The target was a bacterial protein of the MoaD/ThiS family, and the binder was a nanobody.

Target sequence: MNLTVFYFGLLAERRGLSEERLTTSATTPAALYAELDARHGLGLATSDFRAAVNDEFVAWDHPLSENDSVALLPPMSGG

Starting nanobody: QVQLQESGGGLVQAGGSLRLSCAASGRGSNLVTTGWFRQAPGKEREFVTAITRTGGKTNYADSVKGRFTISRDNAKNTAYLQMNSLKPEDTAVYYCAGVFGYGPTRVEEYDYWGQGTQVTVSS

The site spanned the target's strand residues Phe6, Phe8 and Leu73, the neighbouring Asp55 and Phe57, and Glu13 and Glu19. Numbering runs sequentially along each chain, without an antibody scheme. Every structure and binding outcome here was computed, and none was measured.

## Step 1: positions 54 and 102

Thr54→Ile with Tyr102→Leu, against the starting incumbent: the predicted advantage went to the incumbent. In CDR2, Thr54 had packed against target Phe6 and hydrogen-bonded to Asp55. In CDR3, Tyr102 had rested on target Ala52, Asp55 and Phe57. Without both hydroxyls and the ring, the binder found no reliable placement.

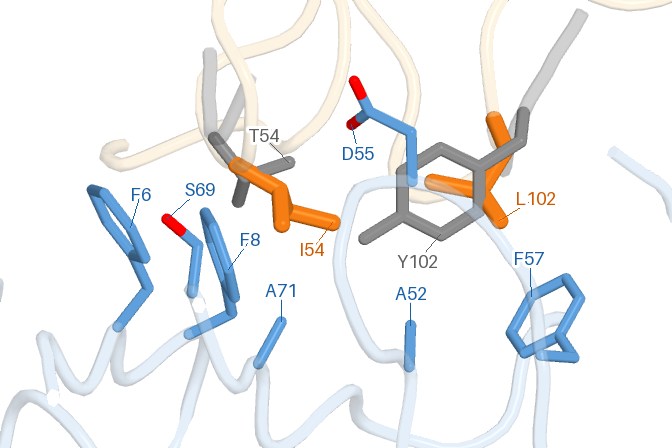
Thr54→Ile and Tyr102→Leu near target Phe6, Asp55 and Phe57, with old side chains gray, new ones orange and target residues blue. Only one of the repeated predictions is pictured each time, with dashes for its possible hydrogen bonds; some don't hold up in repeat predictions, and the text doesn't count them.

## Step 2: positions 27 and 102

Let's talk about Arg27→Leu with Tyr102→Ser. The pair hurt predicted binding and left the pose uncertain. Leucine could not reproduce Arg27's salt bridge from CDR1 to target Glu13, and serine offered little packing surface. Either loss could have mattered.

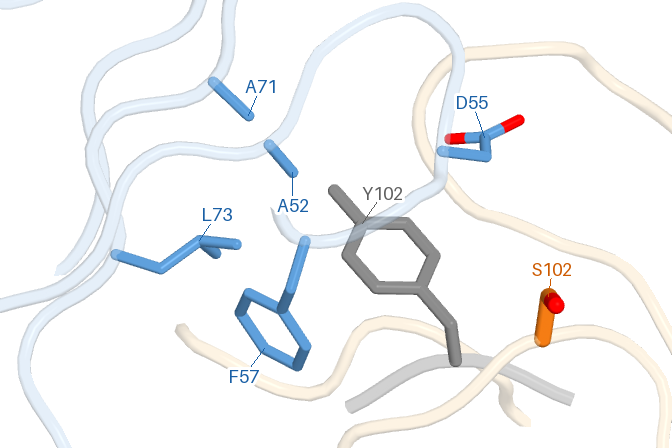
Tyr102→Ser near target Ala52, Asp55 and Phe57.

## Step 3: positions 102 and 111

All told, the Tyr102→Gln, Asp111→Glu variant was predicted to bind far more weakly. No dependable pose emerged. Asp111, in CDR3, had only grazed target Met76, and glutamate kept its charge, so the missing ring was the likelier culprit.

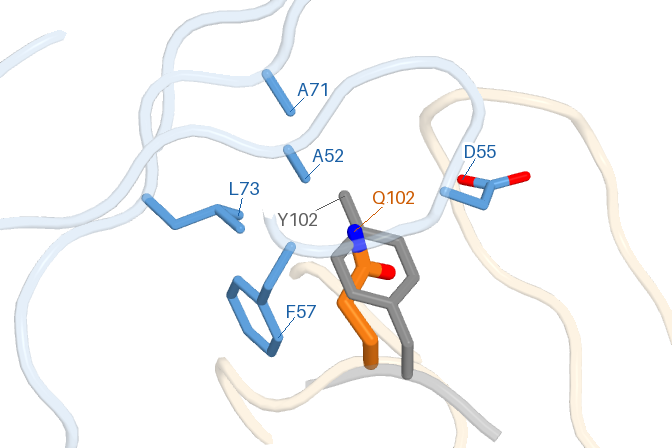
Tyr102→Gln near target Ala52, Asp55 and Phe57.

## Step 4: position 55

Predicted binding after the binder's Gly55→His remained comparable. This CDR2 glycine had lacked stable contacts, whereas histidine hydrogen-bonded to target Asp55 and Ser69. But binder Thr52 lost its hold on Asp55, and Arg53 its hydrogen bond to target Ser18. Gains and losses apparently cancelled, and the incumbent stayed.

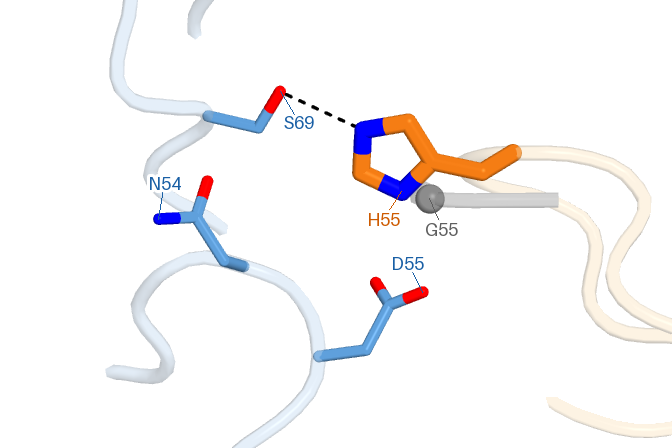
Gly55→His near target Asn54, Asp55 and Ser69.

## Step 5: position 102

Tyr102→Asn versus the incumbent: the incumbent held a large predicted advantage. Here the mutation stood alone, and it sufficed to unsettle the pose. The target's Ala52 and Phe57 patch probably needed a broad aromatic face, something none of the replacements had supplied.

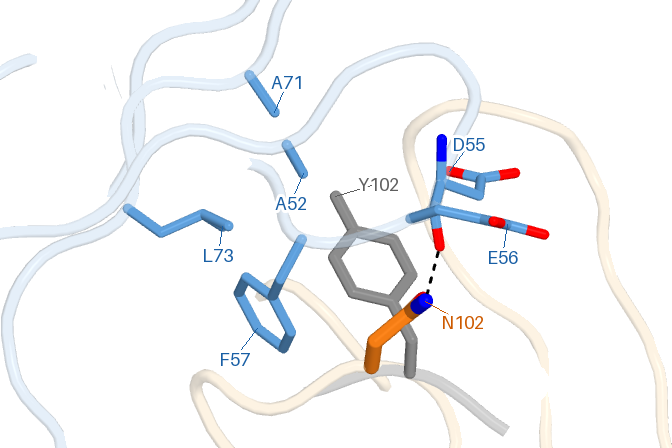
Tyr102→Asn near target Ala52, Asp55 and Phe57.

## Step 6: positions 57 and 101

Now take Lys57→Thr with Gly101→Val. Together they hurt predicted binding, with no convincing pose. Lys57, in CDR2, had brushed target Asn54, Asp55 and Glu56, while Gly101, in CDR3, had no lasting contact. Losing positive charge near those acids, or stiffening the loop, might have been responsible.

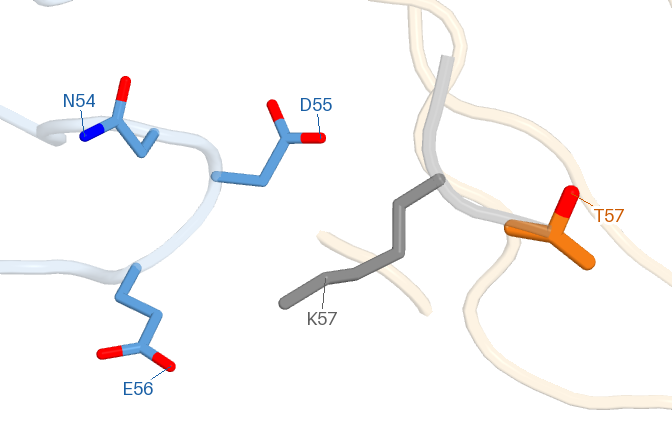
Lys57→Thr near target Asn54, Asp55 and Glu56.

## Step 7: positions 100 and 102

Overall, the Phe100→Tyr, Tyr102→Lys variant was expected to bind much more weakly. It could not be placed reliably. Phe100, in CDR3, had packed against target Phe8, and an added hydroxyl may have suited that greasy spot poorly. But losing Tyr102's ring could have explained everything.

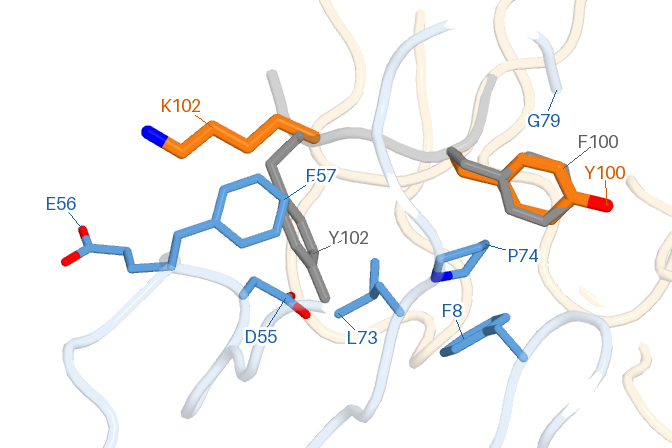
Phe100→Tyr and Tyr102→Lys, laid onto the earlier pose, near target Phe8, Phe57 and Leu73.

## Step 8: position 31

Modelled binding after Leu31→Tyr deteriorated sharply. This CDR1 leucine had only skimmed target Phe8, yet the variant had no trustworthy pose. So light a contact hardly explained that; perhaps the larger ring crowded the loop.

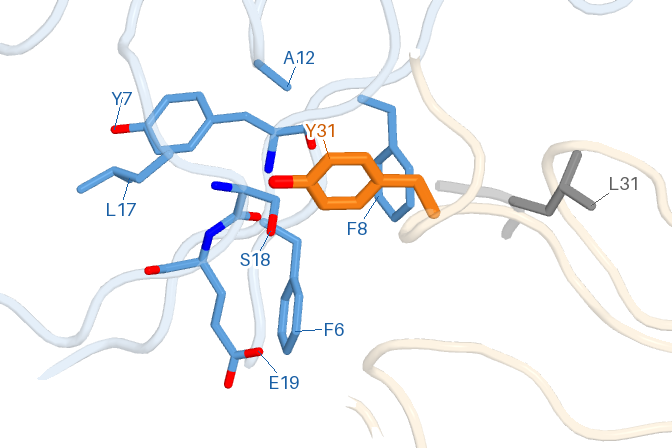
Leu31→Tyr, laid onto the earlier pose, near target Tyr7, Phe8 and Ala12.

## Step 9: position 112

Tyr112→Arg against the incumbent: the predicted advantage went to the variant, which became the new incumbent. Neither side chain at this CDR3 position touched the target consistently. Elsewhere, binder Arg53 gained packing on target Phe6, and Thr54 on Ser69, suggesting an indirect effect that the local contacts did not explain.

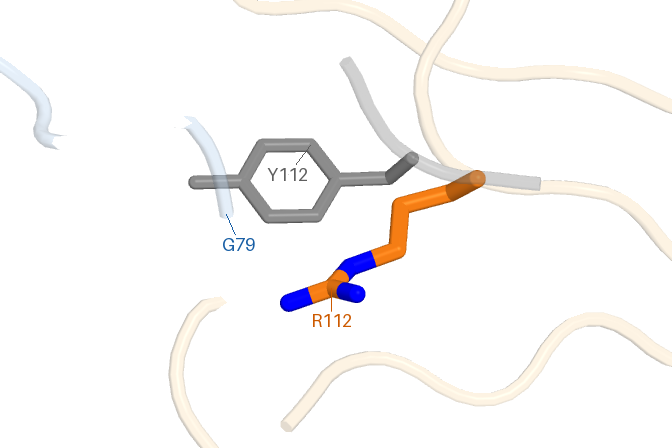
Tyr112→Arg near target Gly79.

## Step 10: positions 30 and 32

Let's turn to Asn30→Thr with Val32→Thr, both in CDR1. They hurt predicted binding. Both threonines still packed on target Phe8, but Asn30's hydrogen bond to the target's Tyr7 backbone vanished, as did Val32's contact with Leu73 and Arg53's salt bridge to Glu19. A hydroxyl at position 32 plausibly suited its hydrophobic neighbours poorly, though neither mutation was tested alone.

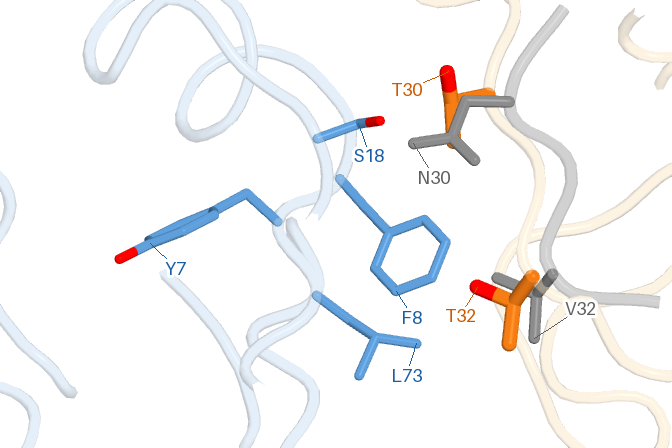
Asn30→Thr and Val32→Thr near target Tyr7, Phe8 and Leu73.

## Step 11: positions 32 and 53

All told, the Val32→His, Arg53→Tyr variant was predicted to bind far more weakly. Its placement was uncertain. Arg53, in CDR2, had packed on target Phe6 and Phe8, hydrogen-bonded to Ser18 and paired with Glu19. Tyrosine lacked that blend of flexibility and charge, while histidine brought polarity where valine had met Phe8 and Leu73. Both were suspects.

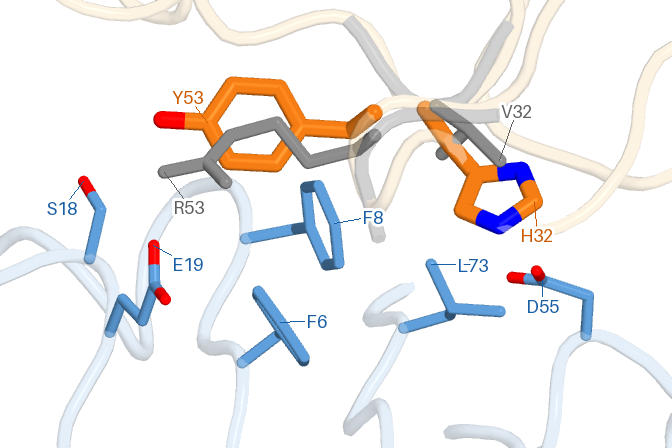
Val32→His and Arg53→Tyr near target Phe8, Ser18, Glu19 and Leu73.

## Step 12: position 54

Computed binding after Thr54→Ile, now on its own, deteriorated. Threonine had packed on target Phe6, Asp55 and Ser69 and donated a hydrogen bond to Asp55. Isoleucine gave no settled pose, suggesting that this spot favored a small hydrogen-bond donor.

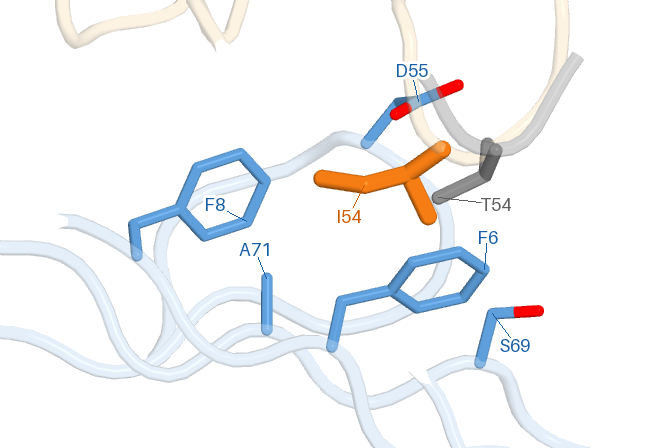
Thr54→Ile near target Phe6, Asp55 and Ser69.

## Step 13: position 101

Gly101→Glu versus the incumbent was a predicted tie, so the incumbent stayed. Where glycine had made no regular contact, glutamate just grazed target Phe57. Glycine was apparently dispensable here, although that did not clear the branched valine tried earlier.

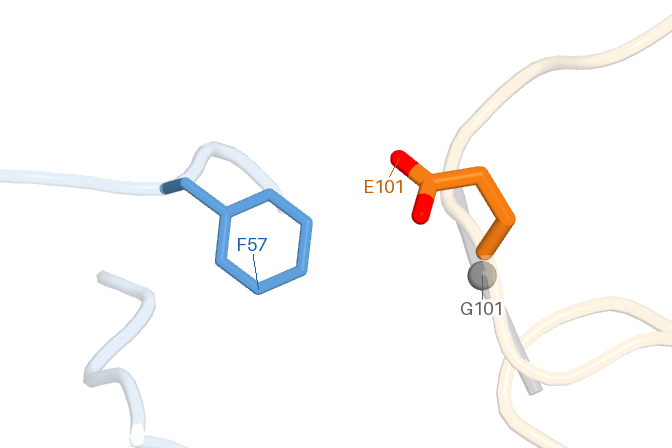
Gly101→Glu near target Phe57.

## Step 14: positions 54 and 100

Consider Thr54→Glu with Phe100→Met. The pair hurt predicted binding badly and yielded no credible pose. Glutamate replaced a donor to target Asp55 with a charge likely to repel it. Methionine removed the ring that had packed on target Phe8, Leu73 and Met76. Their effects could not be separated.

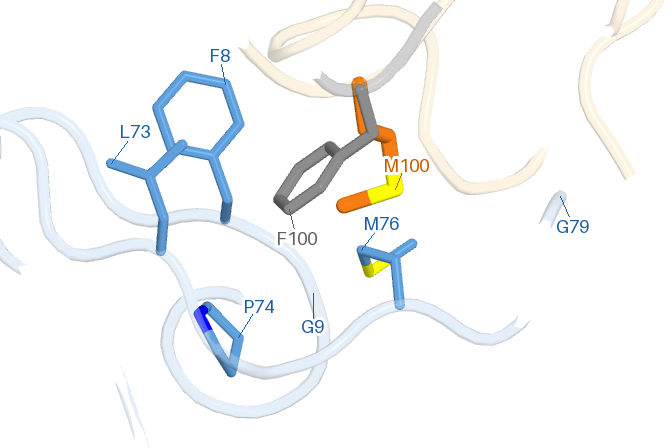
Phe100→Met, laid onto the earlier pose, near target Phe8, Leu73 and Met76.

## Step 15: position 30

On balance, the Asn30→Gln variant was predicted to bind more strongly, and it became the incumbent, keeping Arg112. Asparagine had hydrogen-bonded to the target's Tyr7 backbone and packed on Phe8. Glutamine only brushed Tyr7, Phe8, Ala12 and Ser18. These contacts did not explain the gain, but the old hydrogen bond evidently was not essential.

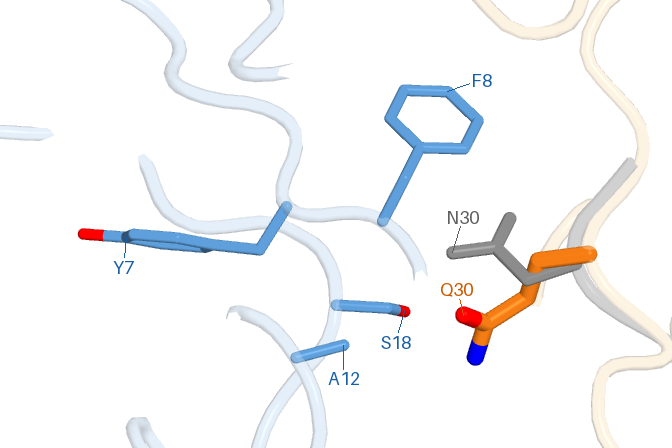
Asn30→Gln near target Tyr7, Phe8, Ala12 and Ser18.

## Step 16: positions 32 and 57

Predicted binding after Val32→Ile with Lys57→Arg improved, and both were kept. Valine by then packed only on target Phe8; the longer isoleucine also reached Leu73. Arginine retained lysine's packing and backbone hydrogen bond with target Asp55 and added a bond to that residue's backbone, but gave up the salt bridge to Glu56. Elsewhere, binder Ser29 gained a backbone hydrogen bond with target Gly9, while Arg53 lost its salt bridge to Glu19. Neither mutation could claim the credit alone.

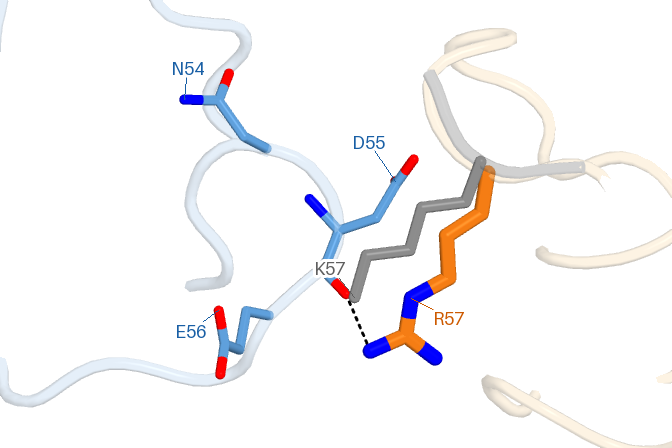
Lys57→Arg near target Asn54, Asp55 and Glu56.

## What the target asked of a binder

The best design carried Asn30→Gln, Val32→Ile, Lys57→Arg and Tyr112→Arg. It was predicted to bind far better than the start, with moderate confidence in its interface.

Final nanobody: QVQLQESGGGLVQAGGSLRLSCAASGRGSQLITTGWFRQAPGKEREFVTAITRTGGRTNYADSVKGRFTISRDNAKNTAYLQMNSLKPEDTAVYYCAGVFGYGPTRVEEYDRWGQGTQVTVSS

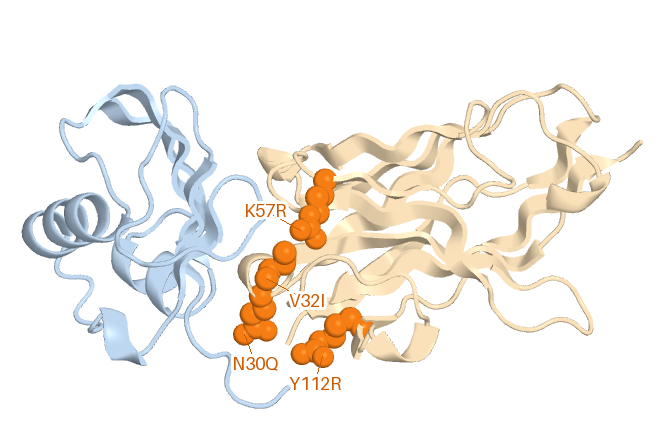
The final complex, with the target pale blue, the binder pale orange and the mutated side chains as orange spheres.

The predictions favored hydrophobic cover for target Phe8 and Leu73, supplied by binder Ile32 and Phe100, and an aromatic ring at binder position 102 against target Ala52 and Phe57. Around target Asp55, they favored hydrogen-bond donors: Thr52, the compact Thr54, and Arg57. The best design also kept Arg53, bonded to target Tyr7 and Ser18, and Arg27, paired with target Glu13, though neither was tested alone. At the edges, the favored Gln30 and Arg112 ended up against target Met76 and Gly79, respectively.

The clearest things to avoid were losing the ring at binder position 102, isoleucine at 54 and tyrosine at 31. On weaker evidence from paired mutations, the predictions also disfavored negative charge at 54, replacing Phe100, and polar side chains at 32.